# Side-chain swaps in a minibinder against GrpE

The target was protein GrpE from an unclassified Candidatus Omnitrophota bacterium.

Target sequence: MIDDQDIQDDDQPVEPEAKVILTAAEYDALVKEAQDYKEKYLRLYAEFDNARKRMEREKIEFIKYANEGLILEFLDILDDLHRSVDAVKAQAGTDPNLAKGLELVVKRLDDVLARNGVKVIEAKGKPFDHDQHEVLMQEESDRHDDNVVMDEFQKGYKLHDKVVRTAKVKLAKKKSA

Starting binder sequence: MKIIKKLLKPVKKMIEYVEKLIRERKKKGDDEEEIELLEEIKEILIELEDLLRRLAEEEEKFMRRMRRRR

Predicted starting complex, target first:
Amino acid sequence: MIDDQDIQDDDQPVEPEAKVILTAAEYDALVKEAQDYKEKYLRLYAEFDNARKRMEREKIEFIKYANEGLILEFLDILDDLHRSVDAVKAQAGTDPNLAKGLELVVKRLDDVLARNGVKVIEAKGKPFDHDQHEVLMQEESDRHDDNVVMDEFQKGYKLHDKVVRTAKVKLAKKKSA
Amino acid sequence: MKIIKKLLKPVKKMIEYVEKLIRERKKKGDDEEEIELLEEIKEILIELEDLLRRLAEEEEKFMRRMRRRR
């Protein structure tokens, strides 16, 4: 049996704003408390946001802590894939889906490396730099400056400021004076 | 973020596609040199898949250690 006293028959607006009588001191204390909660919330949010950003930076730095051997394997595979794309595109009647698929994989790998600070070492046309280049061959030339990189046999790479693989190069050598 | 794991699916699909091409070329009796190139590409892609898995595992280990250290 539902009690019919649930039916309200008041002529007032439903739930008029109740009047609460506070002293000025009580009102000021309530306002201060609300402001303190607001300030606490903002500080907590900032602390949370700083922690989130720190975690994101540490994740971005993952490659710095990865084993250098794994990074070199990555670069070797990337070299092999680039050569494979060239070989596929050089074939007459190449399957276009194969070439396109390989190019997409290579591009994604290149993008991952670039986003993590891996940069190609510029070699051709530059003066030899012992820290960034490795000489595989020297060739005498009258038309090139001494110790200028004439050609590049293998790309070198840097991870941020560290050379992880030198560029393999051919140097120009001037004749003895 | 799982950037390395997002690469695994495209790589696996590429391996499957290359395997399909190898089967089709062997069935037709096509040039042995083309088949050898496809086999090399498959091996490179398998090495890539394995490397990506290992890198993903190292990233996960690193992130777990960072959480425990605070």

All structures and binding effects described here were predicted, and none was measured.

## I3Y+E33A

The first step, I3Y+E33A, was expected to enhance affinity. On binder helix 1, I3 had only grazed target V112 and R115, whereas tyrosine packed against R115, plausibly because a broad ring suits arginine's long side chain. Binder L7 also gained target L109 and V112. Position 33, on helix 2, made no lasting contact as either residue, so Y3 was the likelier contributor, though neither swap was tested alone. This design became the parent.

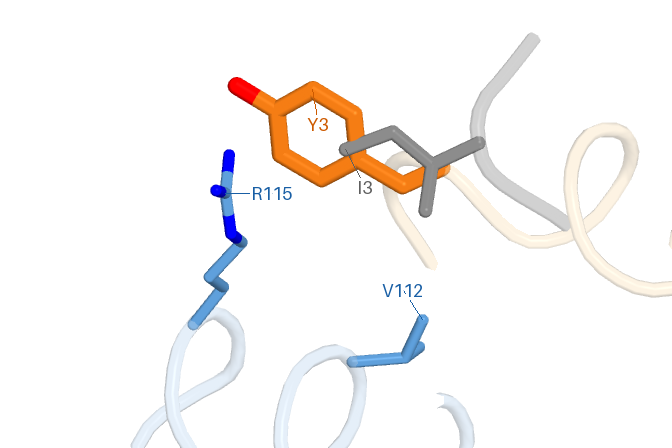
I3Y beside target V112 and R115, with the old side chain gray, the new one orange and target residues blue. The close-ups each come from a single predicted structure, whose polar contacts are dashed; only those that persist from model to model count as bonds in the text.

## K2L+L37D

A large loss of affinity was predicted for K2L+L37D, and the parent stayed. Binder position 2 traded a backbone hydrogen bond to target N116 for packing against I63 and N116. On binder helix 2, L37 had covered target A87 and V88, but aspartate left them and only brushed Q91. A short, charged side chain probably suited this nonpolar patch poorly, although K2L may have shared the cost.

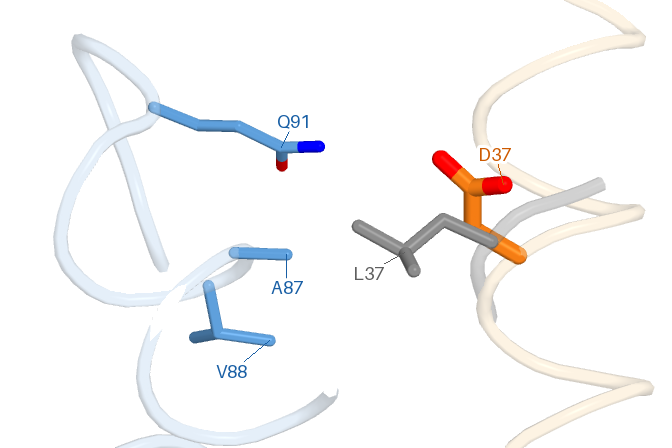
L37D with target A87, V88 and Q91.

## Y17R+L51Y

Y17R+L51Y was expected to reduce affinity sharply and was dropped. Binder Y17, on helix 1, had hydrogen-bonded to target D95 and rested against N97 and L98, while binder L51, on helix 2, had met target E73, F74 and I77. The variant docked differently: R17 formed a salt bridge with target E73, and Y51 lay on target L98, G101, L102 and V105. Each position had moved to roughly the other's patch, suggesting that the original arrangement accommodated the pair badly.

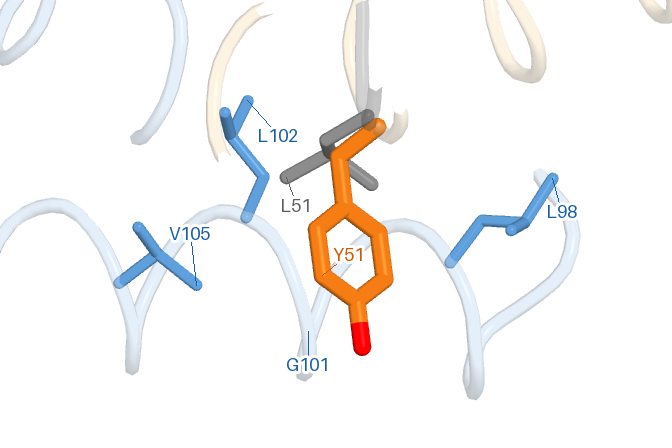
L51Y with target L98, G101, L102 and V105, the old binder overlaid on the new pose.

## L52Q+R54A

With L52Q+R54A, predicted affinity hardly changed, and the parent was retained. Glutamine loosened the contact that binder L52 had made with target F74, and alanine removed the salt bridge from binder R54 to target E73. Binder K6 also came near the similarly charged target R115. Both helix 2 interactions appeared dispensable, perhaps because other residues covered F74 and because exposed salt bridges often contribute little.

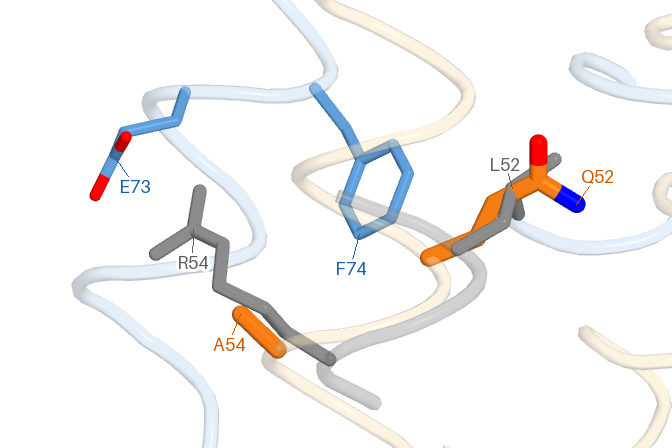
L52Q+R54A with target E73 and F74.

## L7I+Y17F

The swaps L7I+Y17F were expected to reduce affinity greatly and were not kept. On binder helix 1, I7 reached the same target residues as leucine had: R108, L109 and V112. Binder F17 still lay against target N97 and L98 but lacked the hydroxyl for a hydrogen bond to D95. That missing bond offered the clearest explanation, although isoleucine's branching near the backbone could also have disturbed the helix.

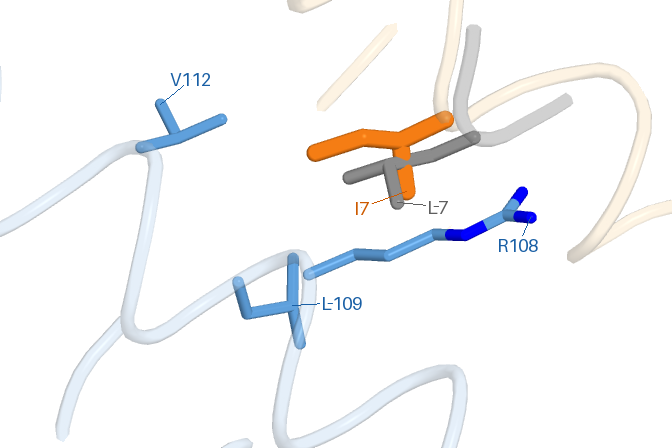
L7I with target R108, L109 and V112.

## P10K+E47P

For P10K+E47P, the expectation was much lower affinity, so the parent stood. Binder P10 had skimmed target R108, and binder E47 had leaned on target I77, close to the negative charge of D80. The variant could not be placed reliably, leaving only chemical inference: proline may have disrupted helix 2, and lysine may have been repelled by target R108.

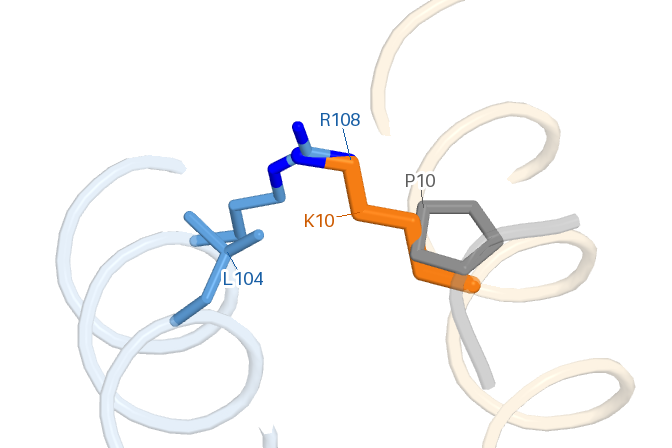
P10K with target L104 and R108, the variant overlaid on the parent's pose.

## L21T+L51H

Affinity was predicted to fall steeply with L21T+L51H, which was discarded. No dependable docking emerged. In the parent, L21 on helix 1 had touched target L98, and L51 had sat against target E73, F74 and I77. Both swaps replaced leucine with a more polar residue, and histidine may have been a poor match for the largely hydrophobic surface around target F74.

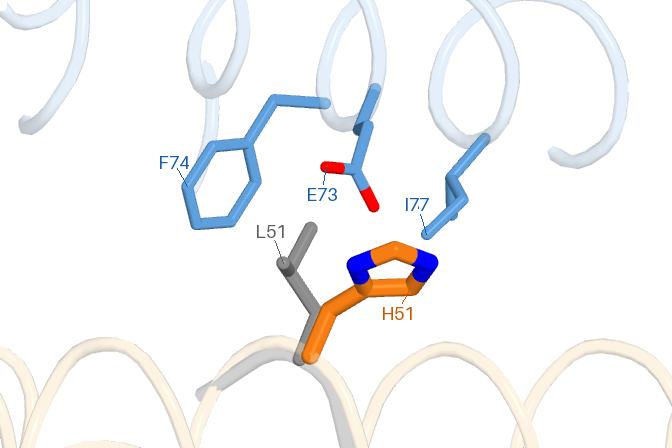
L51H with target E73, F74 and I77, the variant overlaid on the parent's pose.

## Y3H+L7Y

Y3H+L7Y was expected to reduce affinity and did not replace the parent. Histidine lost the packing of binder Y3 against target R115. Tyrosine at binder position 7 kept target R108 and V112 but gave up L109, as though its ring could not settle where leucine had. Binder M1 and I4 also left target F74. The cost could not be divided between the swaps.

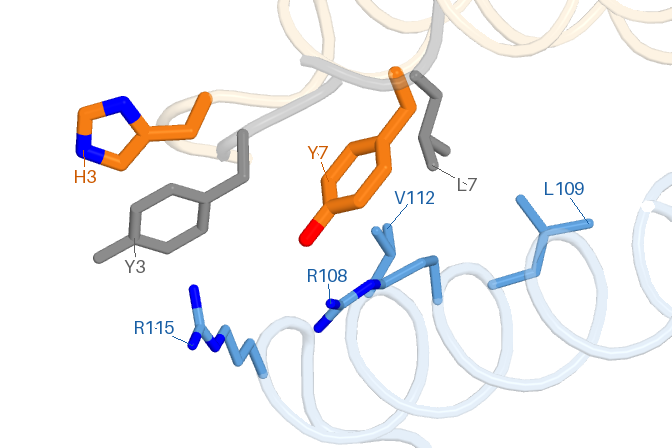
Y3H+L7Y with target R108, L109, V112 and R115.

## P10A+L51I

The next step, P10A+L51I, brought a large predicted reduction in affinity and was set aside. There was no trustworthy model of the new contacts. Binder P10 had scarcely reached target R108, whereas L51 had been seated on target E73, F74 and I77. Isoleucine preserved hydrophobicity, so that site may have depended on leucine's shape. Alternatively, removing proline may have altered helix 1.

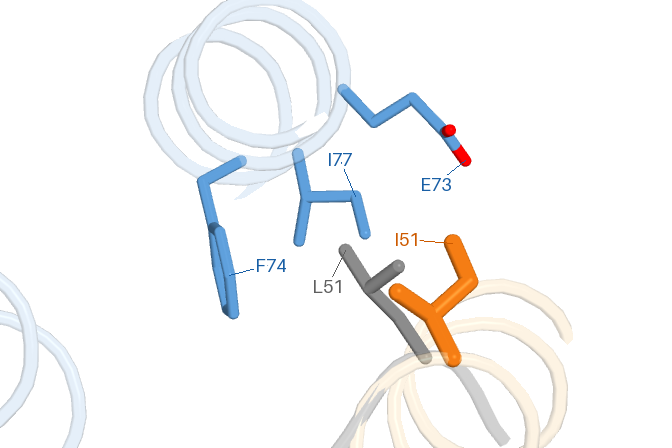
L51I with target E73, F74 and I77, the variant overlaid on the parent's pose.

## K2R+L21R

K2R+L21R was expected to leave affinity about the same and was not carried forward. Binder R2 preserved the backbone hydrogen bond to target N116. Binder R21 exchanged packing on target L98 for a salt bridge to D95, in a nearby loop, and binder L37 picked up target Q91. The new contacts may have offset the lost one. This tolerance at position 21 made L51H the stronger suspect in L21T+L51H.

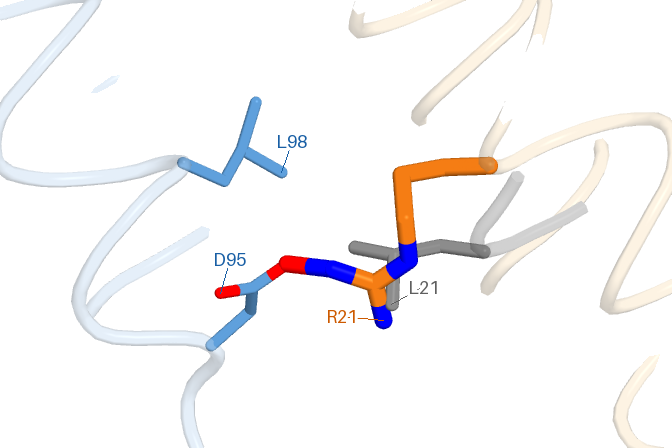
L21R with target D95 and L98.

## Y17F+E34M

Much weaker binding was predicted for Y17F+E34M, and the parent remained. The variant had no convincing placement. Binder E34, on helix 2, had made only glancing contact with target Q91, while Y17 had supplied the hydrogen bond to target D95. Y17F had now fared badly with different partners, which pointed to the hydroxyl without isolating its effect.

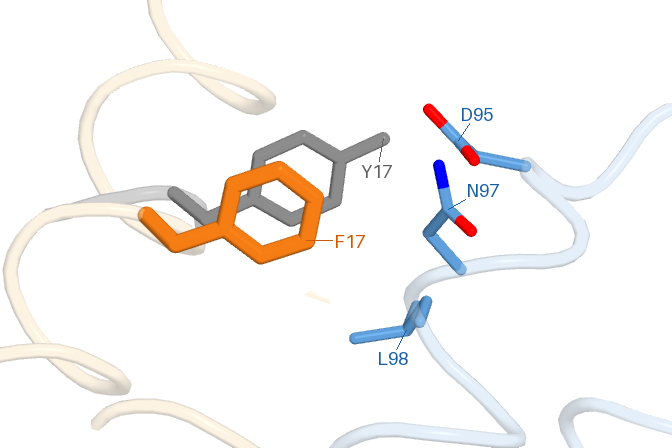
Y17F with target D95, N97 and L98.

## Y17I+L48Y

The combination Y17I+L48Y was expected to reduce affinity severely and was rejected. Its binding geometry was too uncertain to interpret. Isoleucine removed both the ring that had met target N97 and L98 and the hydroxyl suited to D95. On binder helix 2, L48 had nestled against target F74 and I77, where tyrosine may have been too bulky or too polar.

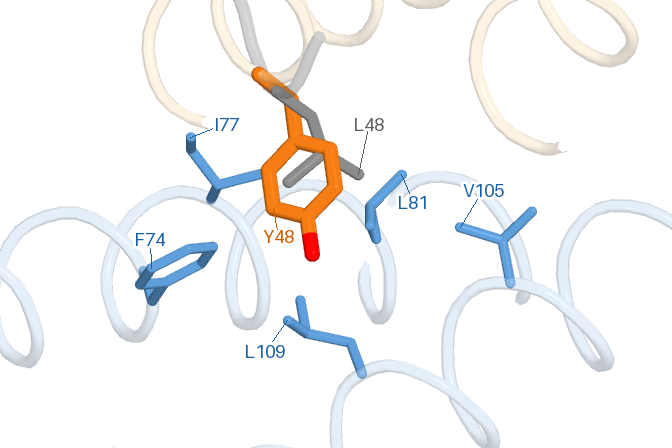
L48Y with target F74, I77, L81, V105 and L109, the variant overlaid on the parent's pose.

## P10F+M14F

Enhanced affinity was expected from P10F+M14F. Where binder P10 had merely brushed target R108, phenylalanine packed against L104 and V105. One turn along helix 1, F14 retained methionine's contacts with target L98, G101 and L102, though not V105. Binder L38 gained target L98 and binder R54 gained target L70, while binder M1 and I4 lost their packing.

The rings probably covered this hydrophobic stretch more fully, with target G101 leaving room because glycine has no side chain. Replacing proline may also have steadied the helix. Neither swap could be credited separately, and both joined I3Y+E33A in the new parent.

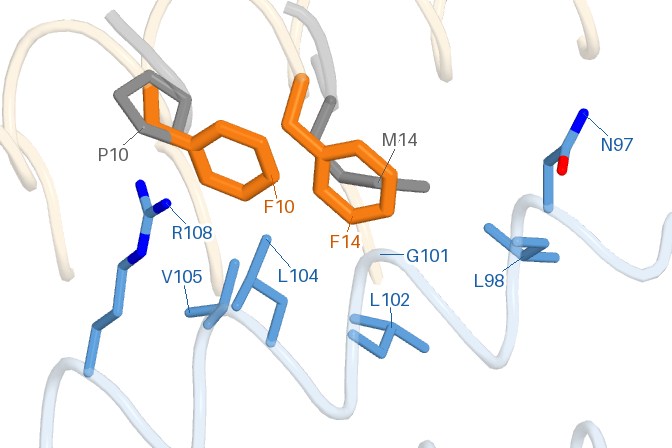
P10F+M14F with target N97, L98, G101, L102, L104, V105 and R108.

## L7W+L55I

Relative to this parent, L7W+L55I was expected to reduce affinity greatly, and it was abandoned. Binder W7 still met target R108 and L109, while I55, on helix 2, kept target F74 but exchanged L70 for the target's F62. The whole binder shifted, pulling its Y3 off target R115 and its Y17 and L38 off target L98. Tryptophan's bulk or isoleucine's branching may have forced the move, and new contacts, such as binder Y3 with target I60, apparently did not compensate.

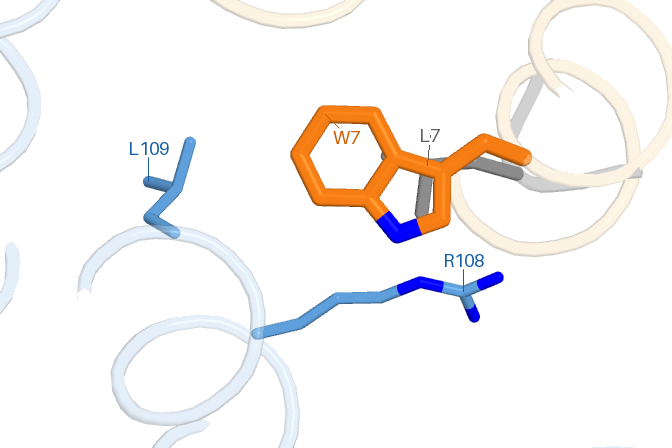
L7W with target R108 and L109, the old binder overlaid on the new pose.

## F10N+E59I

F10N+E59I lowered predicted affinity, leaving the parent in place. The small, polar asparagine gave up target L104 and V105 and only grazed R108, and binder F14 lost target L98. On helix 2, binder position 59 went from a faint contact with target N116 to no steady contact. The loss was therefore most readily explained by position 10, consistent with a benefit from hydrophobic coverage there.

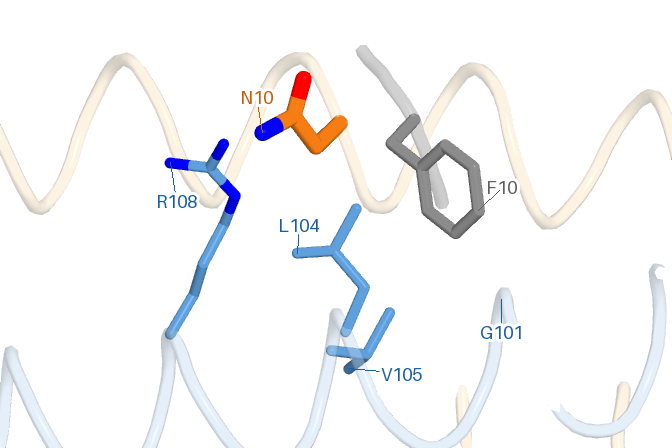
F10N with target G101, L104, V105 and R108.

## L51I+F62E

A large reduction in affinity was expected from L51I+F62E, which was not adopted. Binder L51 had lain against target E73 and F74, and binder F62 against target I63, but the variant yielded no reliable complex. A further poor result with L51I strengthened the inference that leucine's shape mattered, although placing a charge beside target I63 could also have been costly.

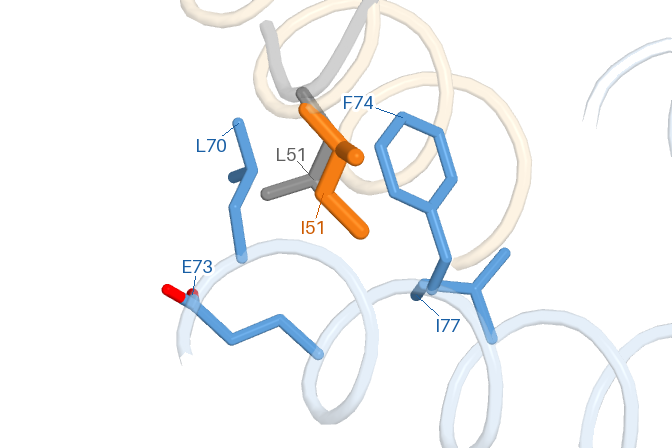
L51I with target L70, E73, F74 and I77, the variant overlaid on the parent's pose.

## I3Y+P10F+M14F+E33A

The best design overall carried I3Y+P10F+M14F+E33A. Its predicted affinity was far greater than that of the starting binder, and its interface was modelled with confidence.

Final binder sequence: MKYIKKLLKFVKKFIEYVEKLIRERKKKGDDEAEIELLEEIKEILIELEDLLRRLAEEEEKFMRRMRRRR

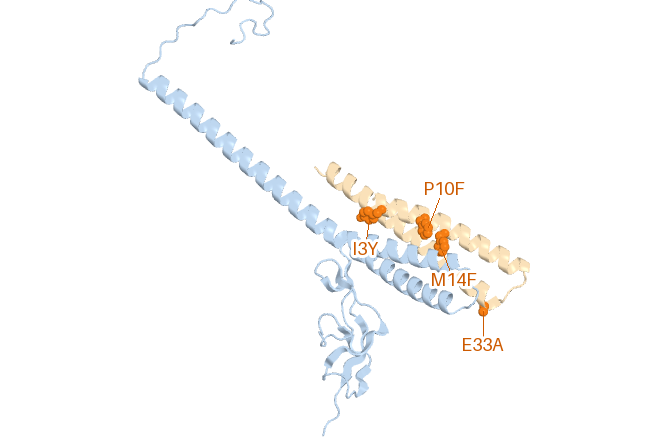
The final complex, with the target pale blue, the binder pale orange and the side chains changed by I3Y+P10F+M14F+E33A as orange spheres.

The predictions favored a largely hydrophobic face spread across both binder helices. On helix 1, this meant tyrosine at position 3 against target R115, leucine at 7 against R108 and L109, and phenylalanines at 10 and 14 over the target's L98 to V105 stretch. Tyrosine at 17 supplied both a ring for target N97 and L98 and a hydrogen bond to D95. Every variant that replaced it had much lower predicted affinity.

On helix 2, the favored design used aliphatic side chains: L37 against target A87 and V88, L38 and I41 against L98 and L102, and I44 against D80 and L81. Binder L48, L51 and L55 surrounded target F74, and binder F62 covered target I63. Leucine at 51 was especially well supported, since variants with tyrosine, histidine or even isoleucine all fared badly. Binder positions 2, 21, 52 and 54 appeared more forgiving, at least toward K2R+L21R and L52Q+R54A.

Because the swaps came in pairs, these preferences remained inferences. Within that limit, the predictions favored keeping binder Y17 and L51, and avoiding large rings at 7 and 48, polar residues at 10, negative charge at 37 and proline within helix 2.